Redesigning a minibinder for a DUF503 protein

The target is a DUF503 domain-containing protein from Synergistota: MIGEQALFCGVLVVQLKIPGAASLKDRRQVTRSLLERARSRFNVSSADLGPEGSFQDGFLAFSAVSSSLSEAGERLDLLLRMIRSMEEKGEFLLVREIKEVERYAGFQD

The starting binder is: ESAFKKVNKLISSSDSPEGKRLARLALASLDFSPGAKISEEELEIVFDLIAAFAGVDKEKVKKAILDFINENKAKGIEEAEKQ

Modelled complex:
Amino acid sequence: MIGEQALFCGVLVVQLKIPGAASLKDRRQVTRSLLERARSRFNVSSADLGPEGSFQDGFLAFSAVSSSLSEAGERLDLLLRMIRSMEEKGEFLLVREIKEVERYAGFQD
Amino acid sequence: ESAFKKVNKLISSSDSPEGKRLARLALASLDFSPGAKISEEELEIVFDLIAAFAGVDKEKVKKAILDFINENKAKGIEEAEKQ
Repeated sequence: MIGEQALFCGVLVVQLKIPGAASLKDRRQVTRSLLERARSRFNVSSADLGPEGSFQDGFLAFSAVSSSLSEAGERLDLLLRMIRSMEEKGEFLLVREIKEVERYAGFQD
Repeated sequence: ESAFKKVNKLISSSDSPEGKRLARLALASLDFSPGAKISEEELEIVFDLIAAFAGVDKEKVKKAILDFINENKAKGIEEAEKQ
């Protein structure tokens, strides 16, 4: 039965520079805002990957689980579009992004 | 309005999506930490790159970035005094 056992997980990782941050509190305000908006708007899991001890750097990860390859990819594309809009407004610099969507063999050999 | 947002507005005025991306990468190459030292030569290279990639006036880029660097130094001193 095609699709009944299909499981996809999309992952998006972004590397941010937060040049105006002068404290960990400043960094947290930026990163938590993005993480919370992503979860709320796109139904993704999210995480702050650090690094610890840097006010001006952020590696943030997001994941989307889906039964559809295209749906997982598209949802993360919409999230990236929001992230780029935040960059355009001057909230941070988006240095790099990596998006991957994988099929999980746990439902298929 | 923070000085970083002024730098960002200059870059965002570009008509070229690729030009904006490259200008932002050039900007991100600078260490804006309050204690960081950026050589005059390094700054001049970045001013040239941003102006060229984004198609914006180099003197405006220079002023905005120097204002931002000075703002960061002041914030760093203020934060250290709170410690």

Every structure and outcome here is computed rather than measured.

Round 1. Is F4M/N8Q a gain or a loss for binding? Result: a predicted loss. In the binder's first helix, F4 rests against target P19, G90 and L93, while methionine keeps only P19. Q8 trades a hydrogen bond to the target's E88 backbone for bonds to E87 and F92, and binder K75 gains a salt bridge with target D26. The lost packing may outweigh these additions. The starting design remains the template, the best design so far, on which each round builds.

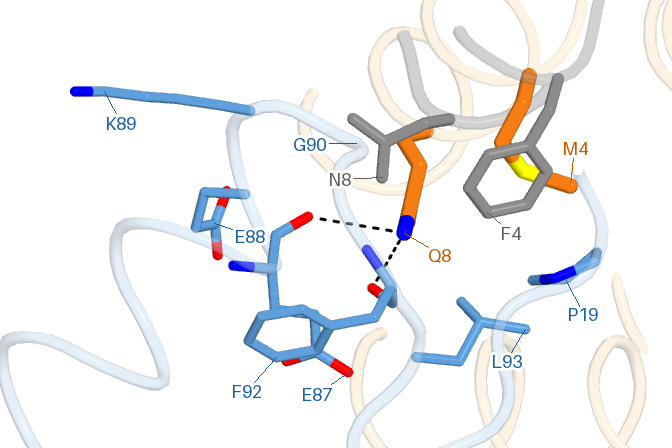
F4M/N8Q near target P19, E88 and L93, with old side chains gray, new ones orange and target residues blue. Throughout, dashed lines are the polar contacts of just the one model drawn; the description keeps to bonds found in a majority of the models.

Round 2. What happens to binding with K20L/A28S? Result: it is predicted to fall sharply. In helix 2, leucine cannot keep K20's salt bridge to target E88, and serine brings a hydroxyl near the target's hydrophobic L93 and V95. Either could hurt, but no reliable complex emerges to show which.

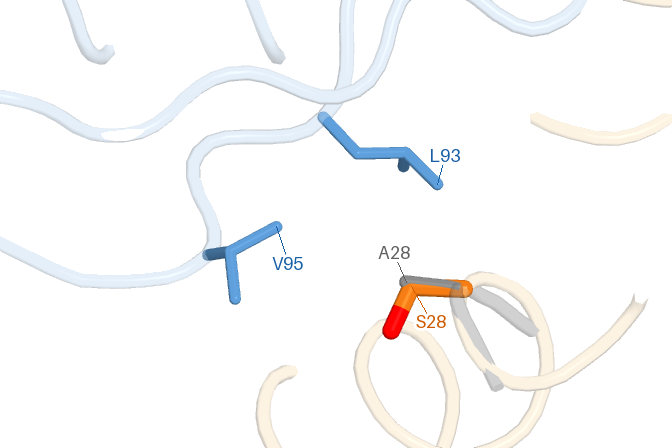
A28S beside target L93 and V95.

Round 3. Is S12E/R24Q a neutral change? Result: no, it is modelled as very detrimental. The binder's placement becomes uncertain. Its R24 normally lies against target E87 and L93 and pairs with E88. Removing that positive charge while adding an acid near E88 probably suits this acidic patch poorly.

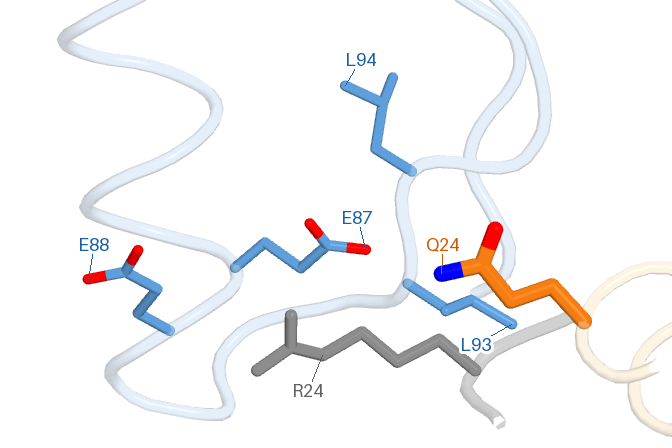
R24Q beside target E87, E88 and L93.

Round 4. Is the interaction likely to be reinforced by F4I/F68Q? Result: yes, reinforcement is predicted. I4 contacts target P19 and E91, giving up G90 and L93, while Q68 in helix 4 only grazes P19 and G20, where phenylalanine packed. Binder K5 gains a salt bridge with target E91, which may help compensate, though the contacts do not clearly explain the gain. This becomes the template.

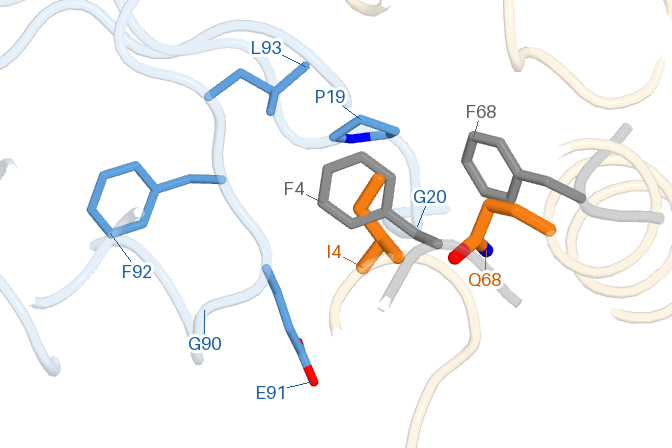
F4I/F68Q around target P19, G20 and E91.

Round 5. Does the K5R/N72A variant hold the target more tightly? Result: no, its predicted grip loosens greatly. Arginine preserves the charge that pairs with target E91, but alanine cannot make N72's hydrogen bond to the target's P19 backbone. That loss is a plausible cause, although the variant has no dependable bound structure.

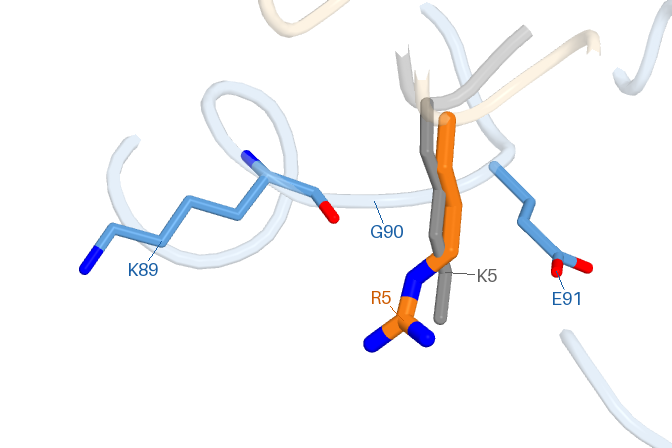
K5R overlaid on the template's pose, near target K89, G90 and E91.

Round 6. Does Q68L/K73R favour binding or disfavour it? Result: the prediction is that it favours it. L68 settles against target P19, which glutamine only brushed, and a nonpolar side chain plausibly suits that ring. R73, like the lysine before it, makes no lasting contact. Binder P34 now meets target A22, while binder K5 loses its salt bridge. Both changes join the template.

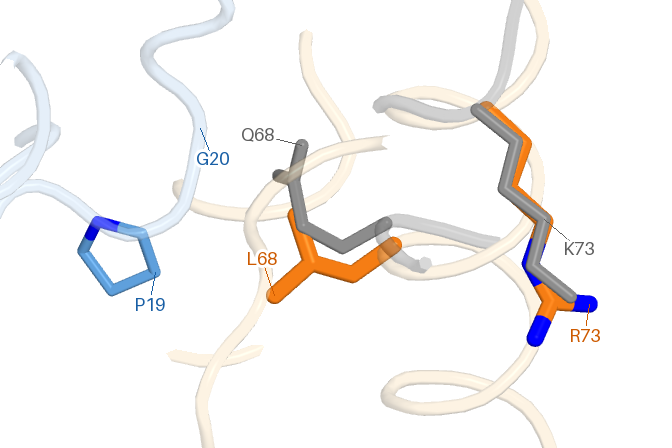
Q68L/K73R with target P19 and G20.

Round 7. Would you call K20R/N72Q a gain or a loss? Result: a large computed loss. Both changes are conservative, yet the binder cannot be placed reliably. K20 pairs with target E88 and N72 bonds to the target's P19 backbone, so longer side chains may upset the geometry at either site.

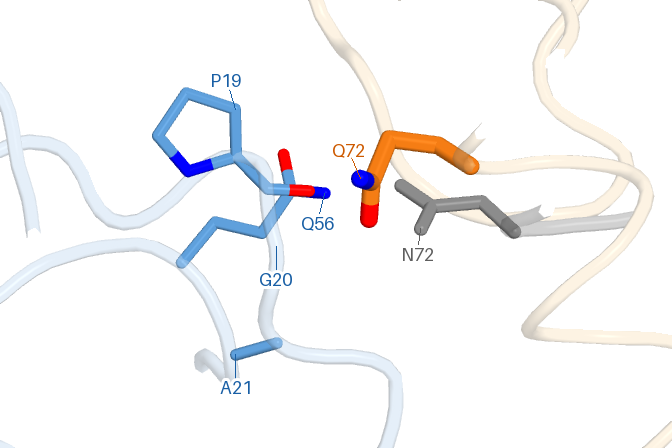
N72Q near target P19, G20 and A21.

Round 8. What does R24P/L25I do to binding? Result: a steep drop is expected. In the template, R24 pairs with target E87 and L25 leans on target V95. Proline removes the charge and probably distorts helix 2, while isoleucine branches closer to the backbone. No convincing complex is found.

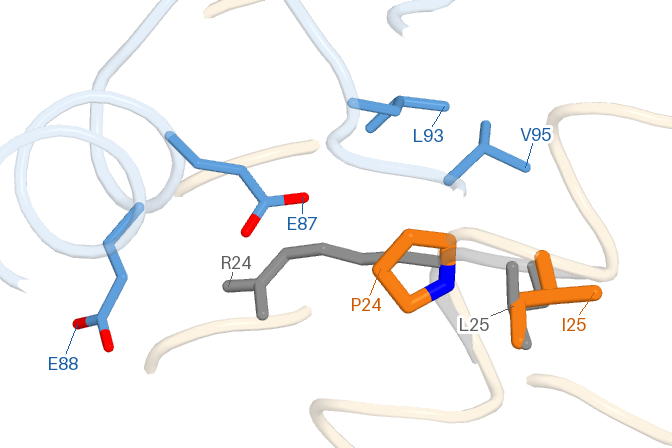
R24P/L25I overlaid on the template's pose, near target E87, L93 and V95.

Round 9. Is R24A/L68E neutral for binding? Result: no, it is predicted to be highly detrimental. Alanine cannot match R24's reach to target E87 and L93, and glutamate puts a charge where leucine covered target P19. Both look costly, though the bound arrangement is unresolved.

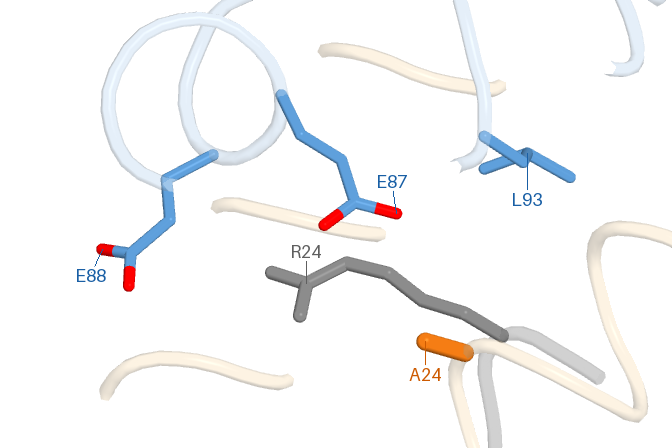
R24A overlaid on the template's pose, near target E87, E88 and L93.

Round 10. Is R21Y/A28F likely to reinforce the interaction? Result: no, the modelled interaction is badly undermined. Binder R21 has no steady partner in this template, but A28 sits against target K17. A phenyl ring may not fit there, which could explain why the binder finds no clear seat.

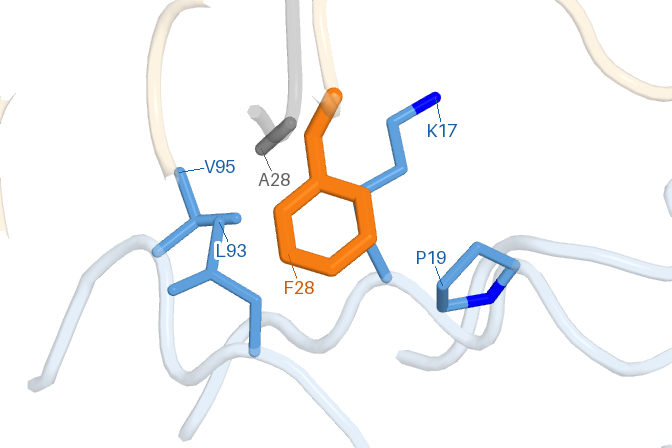
A28F among target K17, P19, L93 and V95.

Round 11. Does I4F/N8F tighten the binder's hold? Result: yes, according to the prediction. The restored F4 contacts target P19, G20, F92 and L93. F8 exchanges asparagine's backbone hydrogen bonds for packing against target E87, E88, G90 and L93. Binder R24 adds a salt bridge to target E88, while binder K5 and S12 lose contacts. Broad coverage by the two rings seems to repay those losses, and both enter the template.

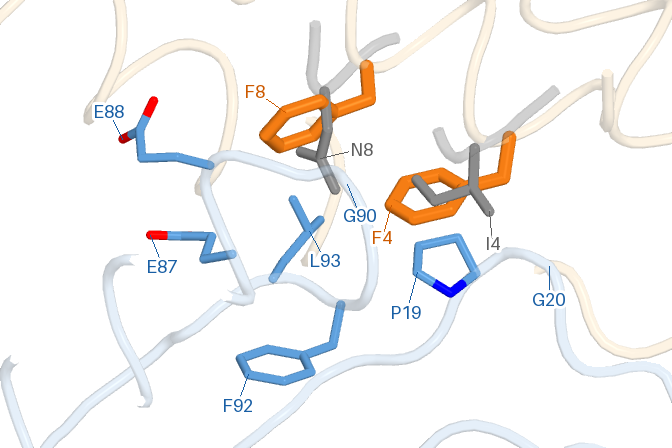
I4F/N8F with target P19, E88, F92 and L93.

Round 12. Is F4L/S33F a gain or a loss? Result: a heavy predicted loss. Leucine offers less surface than F4 to target P19 and F92. In the binder's loop, S33 makes a backbone hydrogen bond with target Q56, which a bulky ring might disturb. With no trustworthy complex, the blame cannot be divided.

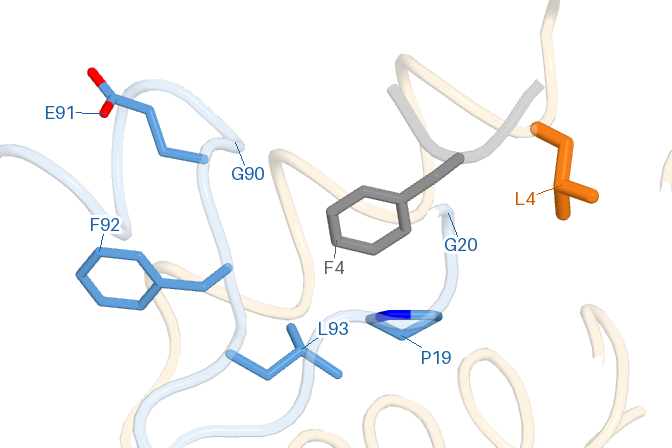
F4L overlaid on the template's pose, near target P19, F92 and L93.

Round 13. What happens to binding in the F8L/R21D variant? Result: computed binding goes far down. L8 keeps target G90 and L93 but loses E87 and E88. In this template R21 bonds to the backbone of target L94 and V95, whereas D21 makes no steady contact. Aspartate is short and cannot donate such bonds, so both changes may contribute.

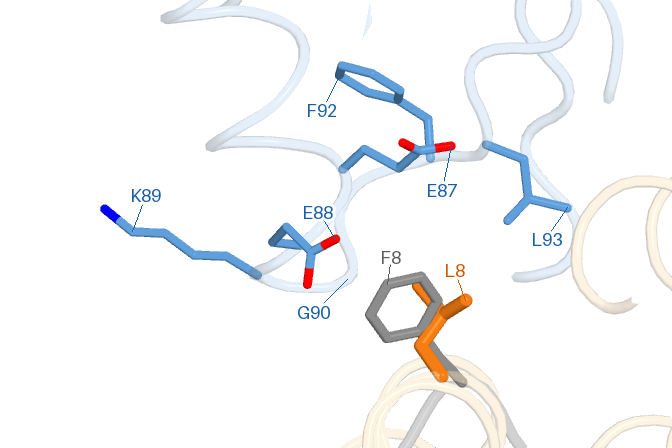
F8L near target E87, E88, G90 and L93.

Round 14. Is F8R/L68I a neutral change? Result: no, it is expected to be strongly detrimental. R8 bonds to the backbone of target E88 and G90 but leaves L93, and I68 only skims target P19. Binder K5 regains its salt bridge, while binder R24 loses its pairing with target E88. The new polar contacts apparently cannot replace what is lost.

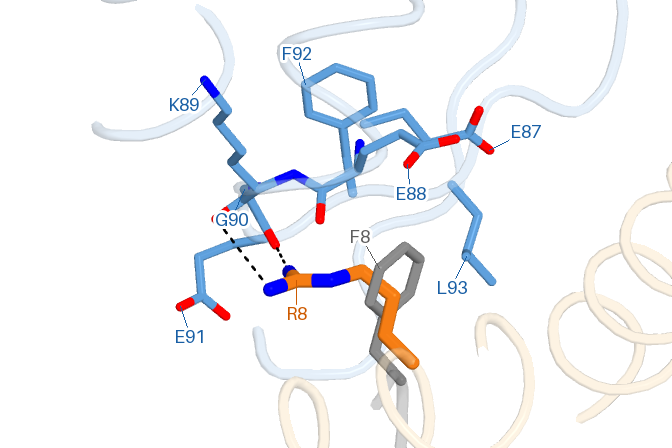
F8R near target E88, K89, G90 and L93.

Round 15. Should A28Q/L68Y reinforce the interaction? Result: no, it is predicted to undermine it severely. Larger, more polar side chains replace A28 against target K17 and L68 against target P19. Crowding is a reasonable guess, but the docking is too uncertain to confirm it.

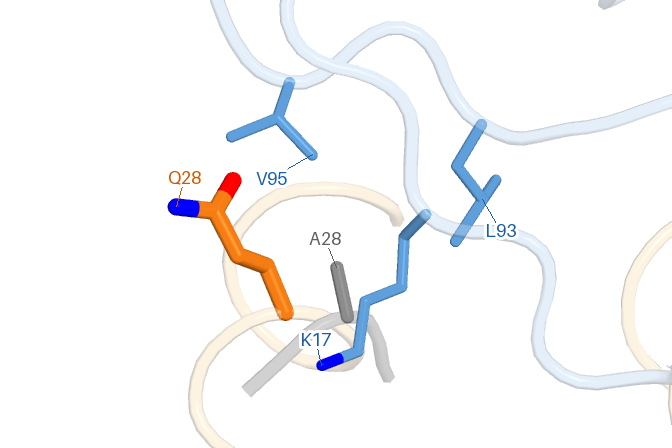
A28Q beside target K17, L93 and V95.

Round 16. Does the F8P/A28E variant hold on more tightly? Result: no, its modelled grip is far looser. Proline removes the ring covering target G90 and L93 and probably disrupts helix 1. E28 could in principle pair with target K17, but no well-defined complex supports that.

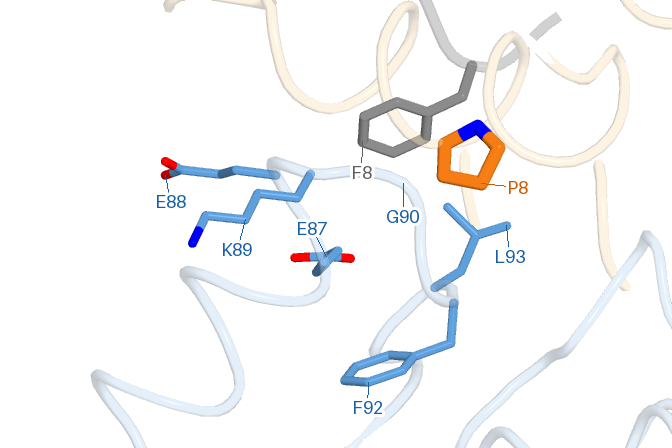
F8P near target E88, G90 and L93.

Round 17. Does S33Y/N72W favour or disfavour binding? Result: it strongly disfavours predicted binding. Small polar residues that bond with target Q56 and P19 give way to large aromatics. These may crowd the target's loops, and the binder's position is left in doubt.

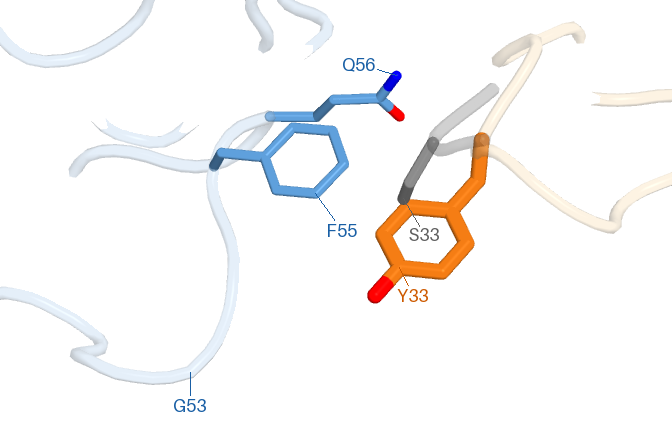
S33Y near target G53, F55 and Q56.

Round 18. Would N72F/K75M be a gain or a loss? Result: a large predicted loss. Binder N72 and K75 donate hydrogen bonds to the backbone of target P19 and G20, respectively. Neither new side chain can do so, which may be why no credible binding mode appears.

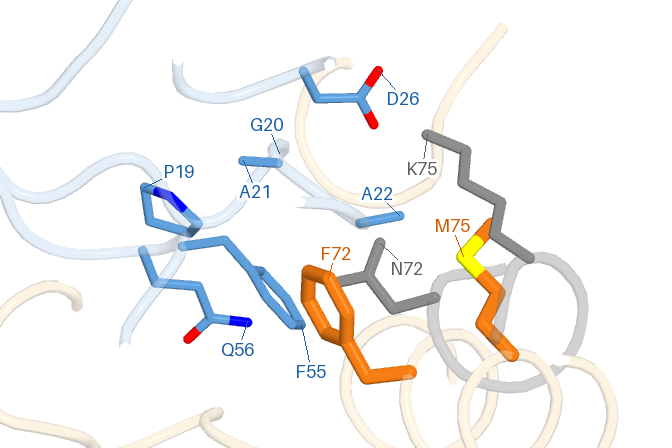
N72F/K75M near target P19, G20 and A22.

The best design is the template from round 11, predicted to bind far better than the start. With position 4 back to phenylalanine, its net changes are N8F/F68L/K73R.

Its sequence is: ESAFKKVFKLISSSDSPEGKRLARLALASLDFSPGAKISEEELEIVFDLIAAFAGVDKEKVKKAILDLINENRAKGIEEAEKQ

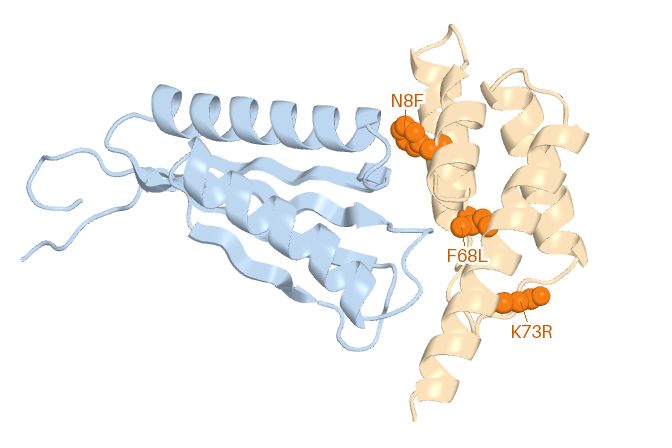
The final complex, with the target pale blue, the binder pale orange and side chains that differ from the start as orange spheres.

So what does this target want? The predictions favour hydrophobic cover over its P19 and L93, supplied by aromatic rings at binder positions 4, 8 and 32 and leucines at 27 and 68, with binder L25 on target V95 alongside. Around that core they favour binder R24 against the target's acidic E87 and E88, and hydrogen bond donors for the target's backbone: R21 for L94 and V95, N72 for P19, and K75 for G20. Small residues appear to suit binder positions 28 and 33.

The predictions argue against prolines in the contacting helices, anything larger than alanine at 28, and replacing R24 or N72, even with a close relative such as glutamine at 72. Because every round pairs two changes, each preference for a single position remains an inference.